Target: four helix bundle protein from Lentisphaerota.

Target sequence: MARKFEEIPVWQKARELCRRIYSVTKQKPFCYDRGLVDQITRAAVSVLSNIAEGVERGSTAELLQFLFIAKGSAGEVRAQLYVAEDQNYITNKESEELRNAAQEISYQLSNWIKSLQTPDAPVGPRYNKEKSKSDKIYEENHHFWEEKARKDYEERIKEK

Starting minibinder sequence: SPDADFFGNIDWQIFMLFEVFADEYSNRGKIRFLENLREQVENYRGDPELSEEMIEYIDQLIEASEEDAEEEEAEEAEAAQ

Here is the predicted structure of the unmutated complex.
Amino acid sequence: MARKFEEIPVWQKARELCRRIYSVTKQKPFCYDRGLVDQITRAAVSVLSNIAEGVERGSTAELLQFLFIAKGSAGEVRAQLYVAEDQNYITNKESEELRNAAQEISYQLSNWIKSLQTPDAPVGPRYNKEKSKSDKIYEENHHFWEEKARKDYEERIKEK
Amino acid sequence: SPDADFFGNIDWQIFMLFEVFADEYSNRGKIRFLENLREQVENYRGDPELSEEMIEYIDQLIEASEEDAEEEEAEEAEAAQ
Repeated sequence: MARKFEEIPVWQKARELCRRIYSVTKQKPFCYDRGLVDQITRAAVSVLSNIAEGVERGSTAELLQFLFIAKGSAGEVRAQLYVAEDQNYITNKESEELRNAAQEISYQLSNWIKSLQTPDAPVGPRYNKEKSKSDKIYEENHHFWEEKARKDYEERIKEK
Repeated sequence: SPDADFFGNIDWQIFMLFEVFADEYSNRGKIRFLENLREQVENYRGDPELSEEMIEYIDQLIEASEEDAEEEEAEEAEAAQ
């Protein structure tokens, strides 16, 4: 069964953050600060775009590279929200909520990055999936978690 | 929900390890990957029943990966003689 990056929770959170950033940047007087609007919307788009591109590339090294970029972009959004708050473009409450969303994405990306940082050499020709005990355990048990994730994704898109 | 986000992210990482990156990890590499996920679940403050079930699943994967690693290393040692 093909799985899509749209099903990844941290990608979905990045998409929601991006939607909220575009919503606030369209309000007056924020929308008149073309420099800040350009920077923060570019950073917000970069978060979800780099997660998706890293996943689509299909290698650990590339995924790691793109996740680091996405994490950096989430930090840029968080920093730029302080600027928007200081200019009174958004309320303190709006700023805090958006910064917390960006920070949560950054934490989730950091945990994923930590898992990926030391790939070994490929198992190569001696790798035999039919003999692999870990592949057998995965095949026997992964359906519960995969189905739960799919149901949660389907519920999330219905709420739009 | 926070639980759906957290466990969904863990599930995705296990999927990537076994279906996308399998060629990039030795059996010892799989163990290190899974130990990091286990630590993440241990530190997570959500539904304890889901955490317990996920830890059990990860522990089964780790144990199987340890057995796979031991068999591979034994075969390598025999071939080197």

Every structure and binding outcome here came from a prediction of the interface, not from a measurement.

Mutant 1 was Asp11→Gln + Gln40→Lys. In helix 1, Asp11 formed a salt bridge with target Arg3 and touched Trp145; in helix 2, Gln40 hydrogen-bonded to target Ser115 and the Asn111 backbone. The pair was predicted to be severely damaging. No reliable complex emerged, so the loss of these polar contacts was only a possible cause.

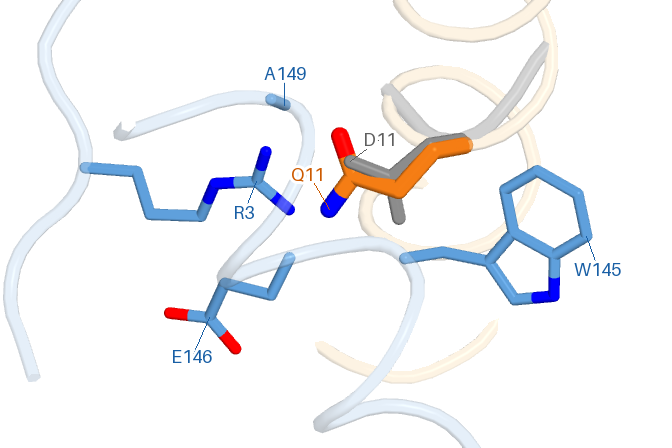
Asp11→Gln overlaid on the parent's pose near target Arg3 and Trp145, with the old side chain gray, the new one orange and target residues blue. Each close-up shows one of several predicted models, with close polar atoms joined by dashes; the text counts only contacts that most of the models share.

Mutant 2 carried Glu24→Tyr + Glu76→Arg. Glu24, ending helix 1, hydrogen-bonded to the side chain and backbone of target Thr60, while Glu76 in helix 3 paired with target Arg126. The modelled interface deteriorated sharply, leaving the binder's placement uncertain. A poorly fitting ring or repulsion between arginines could have contributed.

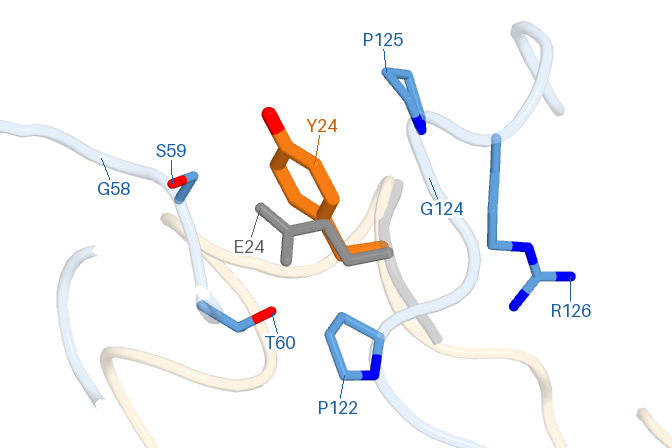
Glu24→Tyr beside target Ser59, Thr60 and Pro122.

Mutant 3, Asp5→Asn + Tyr25→Gly, altered a helix 1 acid that bridged target Lys13 and Arg156, and a loop residue resting on target Pro119. It was predicted to be strongly deleterious. No dependable pose was available to distinguish the effect of lost charge from that of a looser loop.

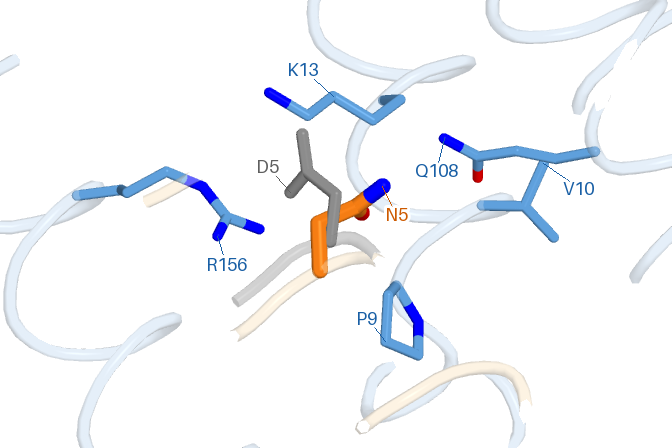
Asp5→Asn near target Lys13 and Arg156.

Mutant 4 combined Asn9→Ser + Arg32→Val. Asn9 in helix 1 touched target Pro9 and hydrogen-bonded to Gln108 and the Val10 backbone; Arg32 in helix 2 paired with target Asp120. The combination was predicted to be neutral and was not kept. Ser9 only grazed target Pro9, and Val32 met target Thr118. The original polar contacts therefore seemed dispensable.

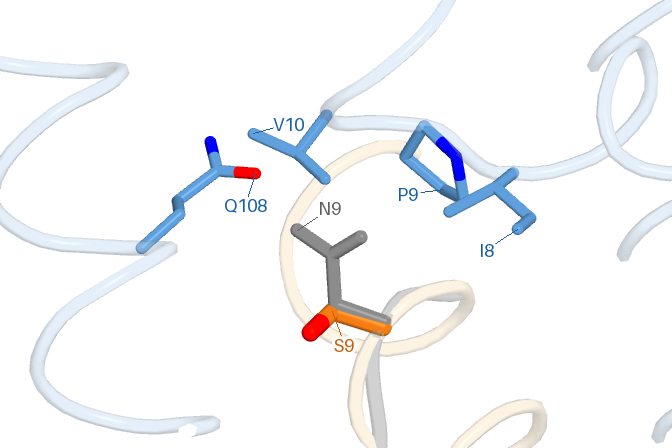
Asn9→Ser with target Pro9, Val10 and Gln108.

Mutant 5 was Glu19→Gln + Ala22→Phe, both in helix 1. Glu19 hydrogen-bonded to target Tyr138 but lay near the like-charged target Glu139; Ala22 brushed target Tyr127. The mutations were predicted to be deleterious. The binder could not be placed reliably, so contacts offered no explanation.

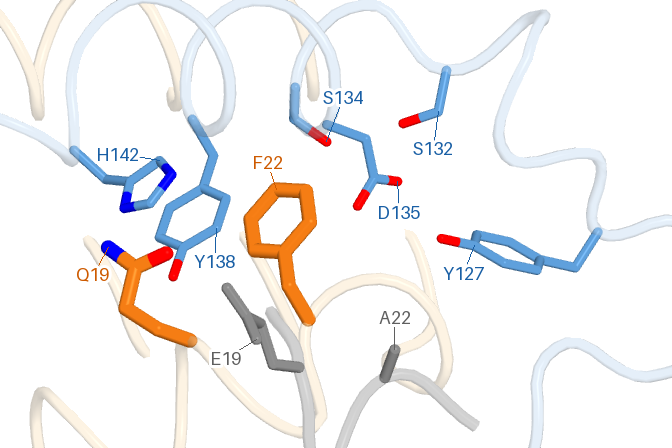
Glu19→Gln + Ala22→Phe overlaid on the parent's pose, with target Tyr127 and Tyr138.

Mutant 6, Glu24→Gln, changed only the glutamate that lay against target Ser59 and hydrogen-bonded to Thr60. The modelled interface deteriorated, and no convincing pose remained. Since glutamine has nearly the same shape, the site probably favored a carboxylate, the stronger hydrogen-bond acceptor.

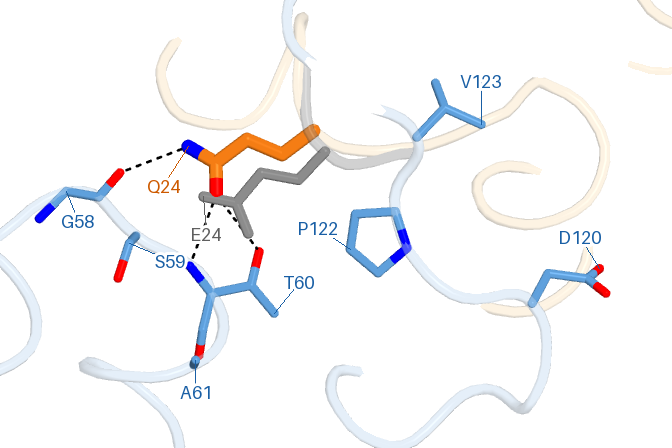
Glu24→Gln beside target Gly58, Ser59 and Thr60.

Mutant 7, Phe18→Val, replaced a helix 1 ring seated against target Ser134, Asp135 and Tyr138. This was predicted to be damaging. Val18 still reached target Asp135 and Tyr138 but not Ser134, and binder Glu19 and Asp68 lost hydrogen bonds to target Tyr138 and Ser132, respectively. The ring likely covered this surface better and steadied nearby contacts.

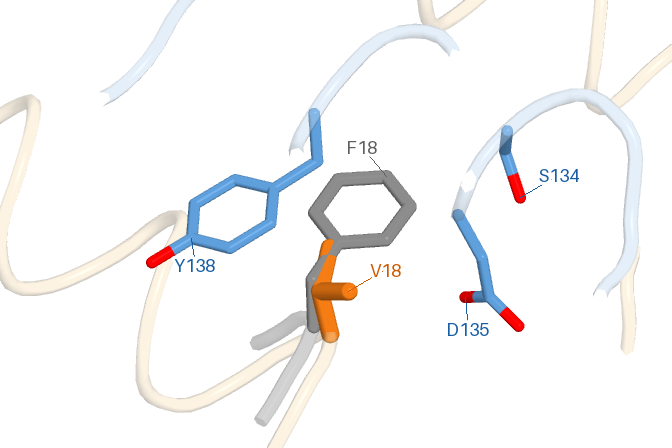
Phe18→Val against target Ser134, Asp135 and Tyr138.

Mutant 8, still built on the starting sequence, was Asn9→Met + Gln60→Glu. Asn9 hydrogen-bonded to target Val10 and Gln108, whereas Gln60 in helix 3 scarcely reached target Ile137 and Asn141. The pair was predicted to be beneficial and became the parent sequence. Met9 nestled among target Ile8, Pro9, Val10 and Trp112, binder Met16 gained contact with target Leu63, and Glu60 stayed peripheral. Methionine plausibly suited this nonpolar patch, although neither mutation was tested alone.

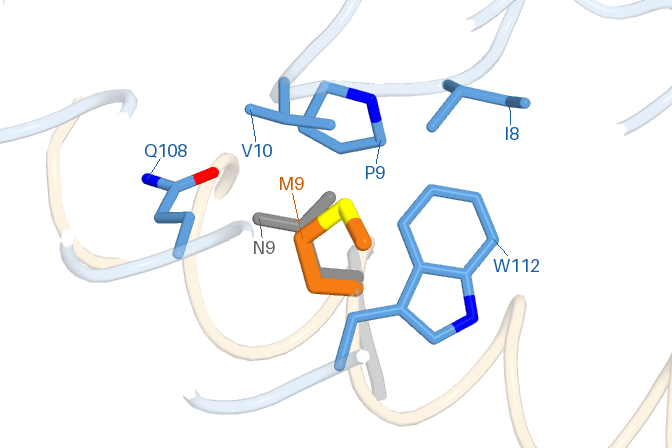
Asn9→Met among target Ile8, Pro9, Val10 and Trp112.

Mutant 9, Leu50→Gln, changed a helix 3 residue lying on target Trp145 and Lys148. It was predicted to be tolerated, with no clear gain, so the parent sequence stood. Gln50 hydrogen-bonded to target Lys148, perhaps offsetting the lost nonpolar packing.

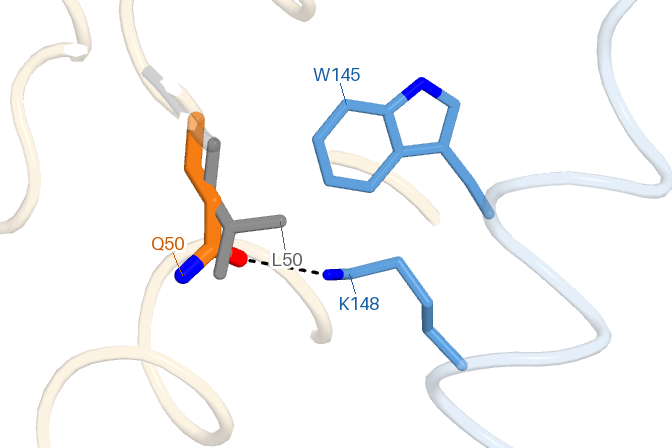
Leu50→Gln next to target Trp145 and Lys148.

Mutant 10 carried Asp11→Lys + Glu19→Asp. Asp11 engaged target Arg3 and Trp145, and Glu19 engaged target Tyr138. The modelled interface deteriorated. Lys11 still touched target Trp145, but the Arg3 salt bridge passed to binder Asp19, which gave up Tyr138. That exchange apparently failed to compensate for placing a positive charge near the arginine.

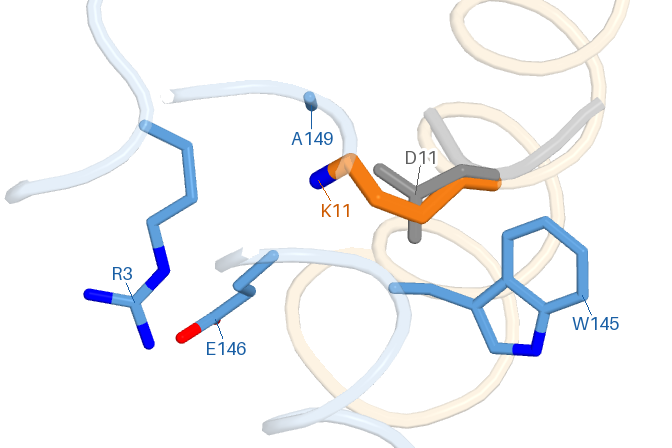
Asp11→Lys near target Arg3 and Trp145.

Mutant 11 was Met9→Arg + Asp68→Thr. Met9 occupied the patch by target Trp112; Asp68 in helix 3 hydrogen-bonded to the backbone of target Lys133 and Ser134. A strongly deleterious effect was predicted, with no trustworthy pose. Charge in a nonpolar patch, or loss of a carboxylate capping a target helix, might have been responsible.

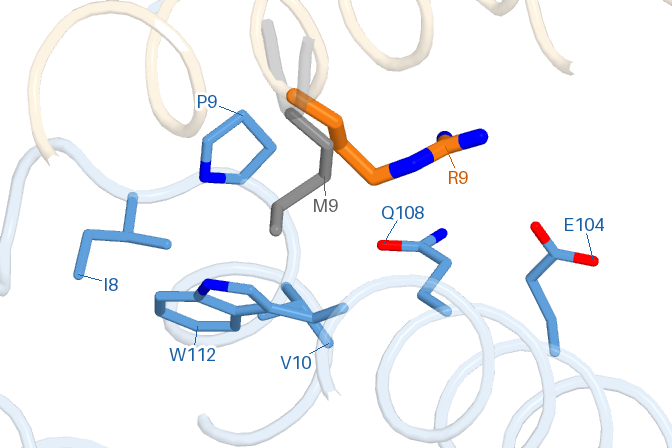
Met9→Arg with target Ile8, Pro9, Val10 and Trp112.

Mutant 12 combined Arg32→Ala + Leu50→Gln. Arg32 formed a salt bridge with target Asp120, and Leu50 rested on target Trp145 and Lys148. The modelled interface improved, and both mutations entered the parent sequence. Ala32 only skimmed target Thr118 and Pro119, as Gln50 did target Trp145 and Lys148. Because Leu50→Gln alone had been neutral, Ala32 or the combination likely mattered, though the contacts did not show why.

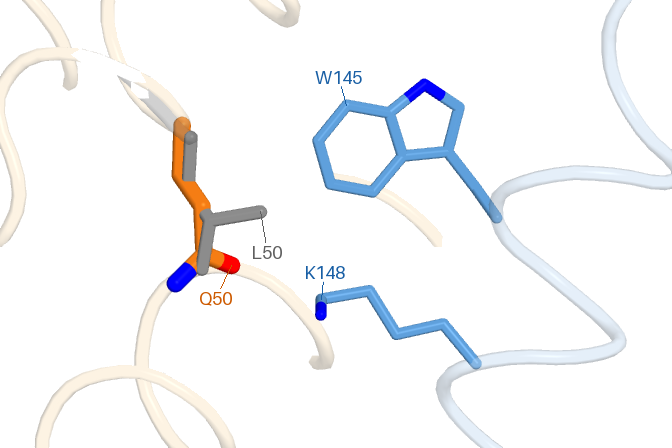
Leu50→Gln alongside target Trp145 and Lys148.

Mutant 13 was Glu24→Asp + Phe33→Ile. Glu24 held target Thr60, while Phe33 in helix 2 lay across target Ser115 and Leu116. These were predicted to be highly damaging together. Asp24 bonded to the target's Thr60 side chain and Val123 backbone but lost the Thr60 backbone; Ile33 reached only target Ser115. Reduced reach at either position could have explained the decline.

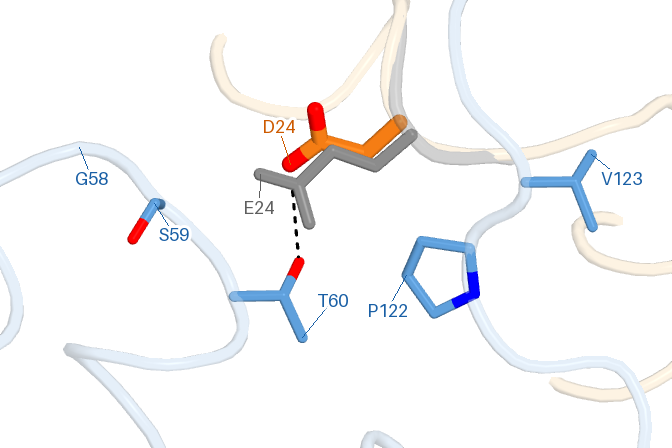
Glu24→Asp beside target Thr60 and Val123.

Mutant 14, Phe18→His + Phe33→Asp, replaced the rings contacting target Ser134, Asp135 and Tyr138, and target Ser115 and Leu116, respectively. The modelled interface deteriorated greatly. His18 hydrogen-bonded to target Tyr138, Asp33 made little contact, and the binder shifted, separating its Met9 from target Ile8 and Pro9. Polar side chains were probably poor substitutes for nonpolar packing at one or both sites.

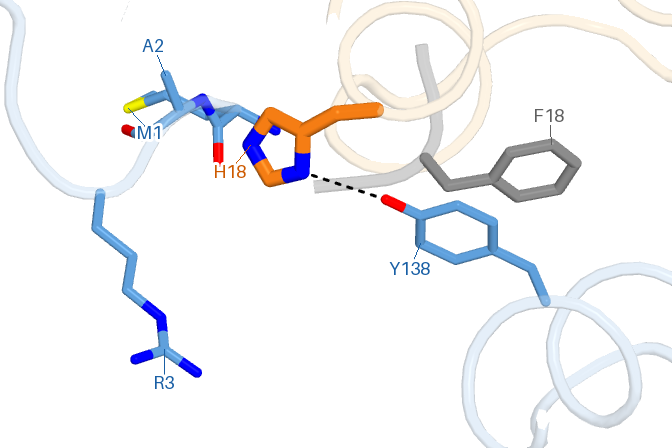
Phe18→His, with the parent overlaid on the mutant's pose, near target Met1, Arg3 and Tyr138.

Mutant 15, Val20→Leu, lengthened a helix 1 side chain that sat on target Gly58. It was predicted to be advantageous and was carried forward. Leu20 itself only brushed target Val55, while binder Met16 gained contact with target Trp112 and binder Phe7 left target Trp145. The benefit may have come indirectly, through repacking.

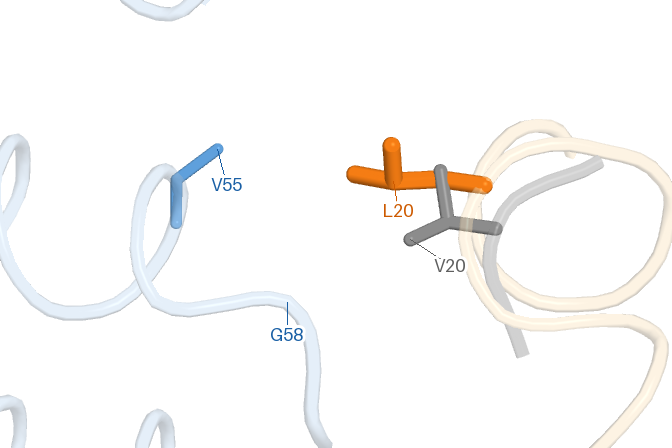
Val20→Leu near target Val55 and Gly58.

The best design was mutant 15, carrying Asn9→Met + Val20→Leu + Arg32→Ala + Leu50→Gln + Gln60→Glu. Its interface was modelled with confidence and predicted to be far better than the starting one.

Final sequence: SPDADFFGMIDWQIFMLFELFADEYSNRGKIAFLENLREQVENYRGDPEQSEEMIEYIDELIEASEEDAEEEEAEEAEAAQ

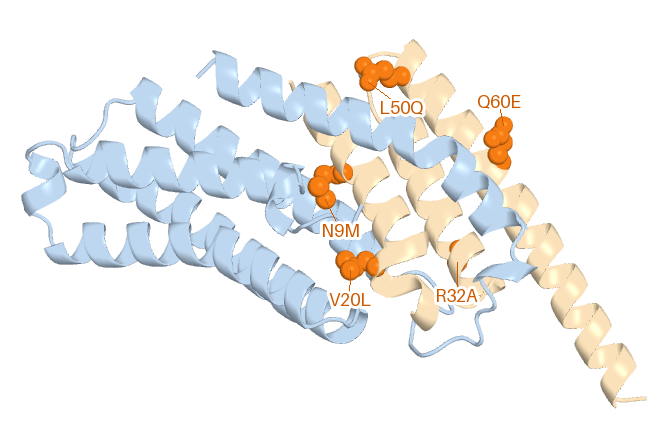
The whole final complex, with the target pale blue, the binder pale orange and side chains that differ from the start as orange spheres.

Overall, the predictions favored a binder with substantial nonpolar side chains along helix 1: phenylalanine at 18 against target Tyr138, leucine over valine at 20, and probably methionine at 9 in the patch formed by target Ile8, Pro9, Val10 and Trp112. Among polar residues, the clearest preference was glutamate at 24, facing target Thr60. Paired mutations suggested, less firmly, keeping Phe33 and Gln40 by target Ser115, Asp5 by target Lys13 and Arg156, Asp11 by target Arg3, and Asp68 on the backbone of target Lys133 and Ser134. Binder Trp12, Met54 and Tyr57 also covered the target's tryptophans but were never varied. Position 32 needed no salt bridge, and 50 accepted glutamine. The predictions disfavored shrinking Phe18 or neutralizing Glu24, as well as combinations that put positive charge at 9 or 11 or removed the ring at 33.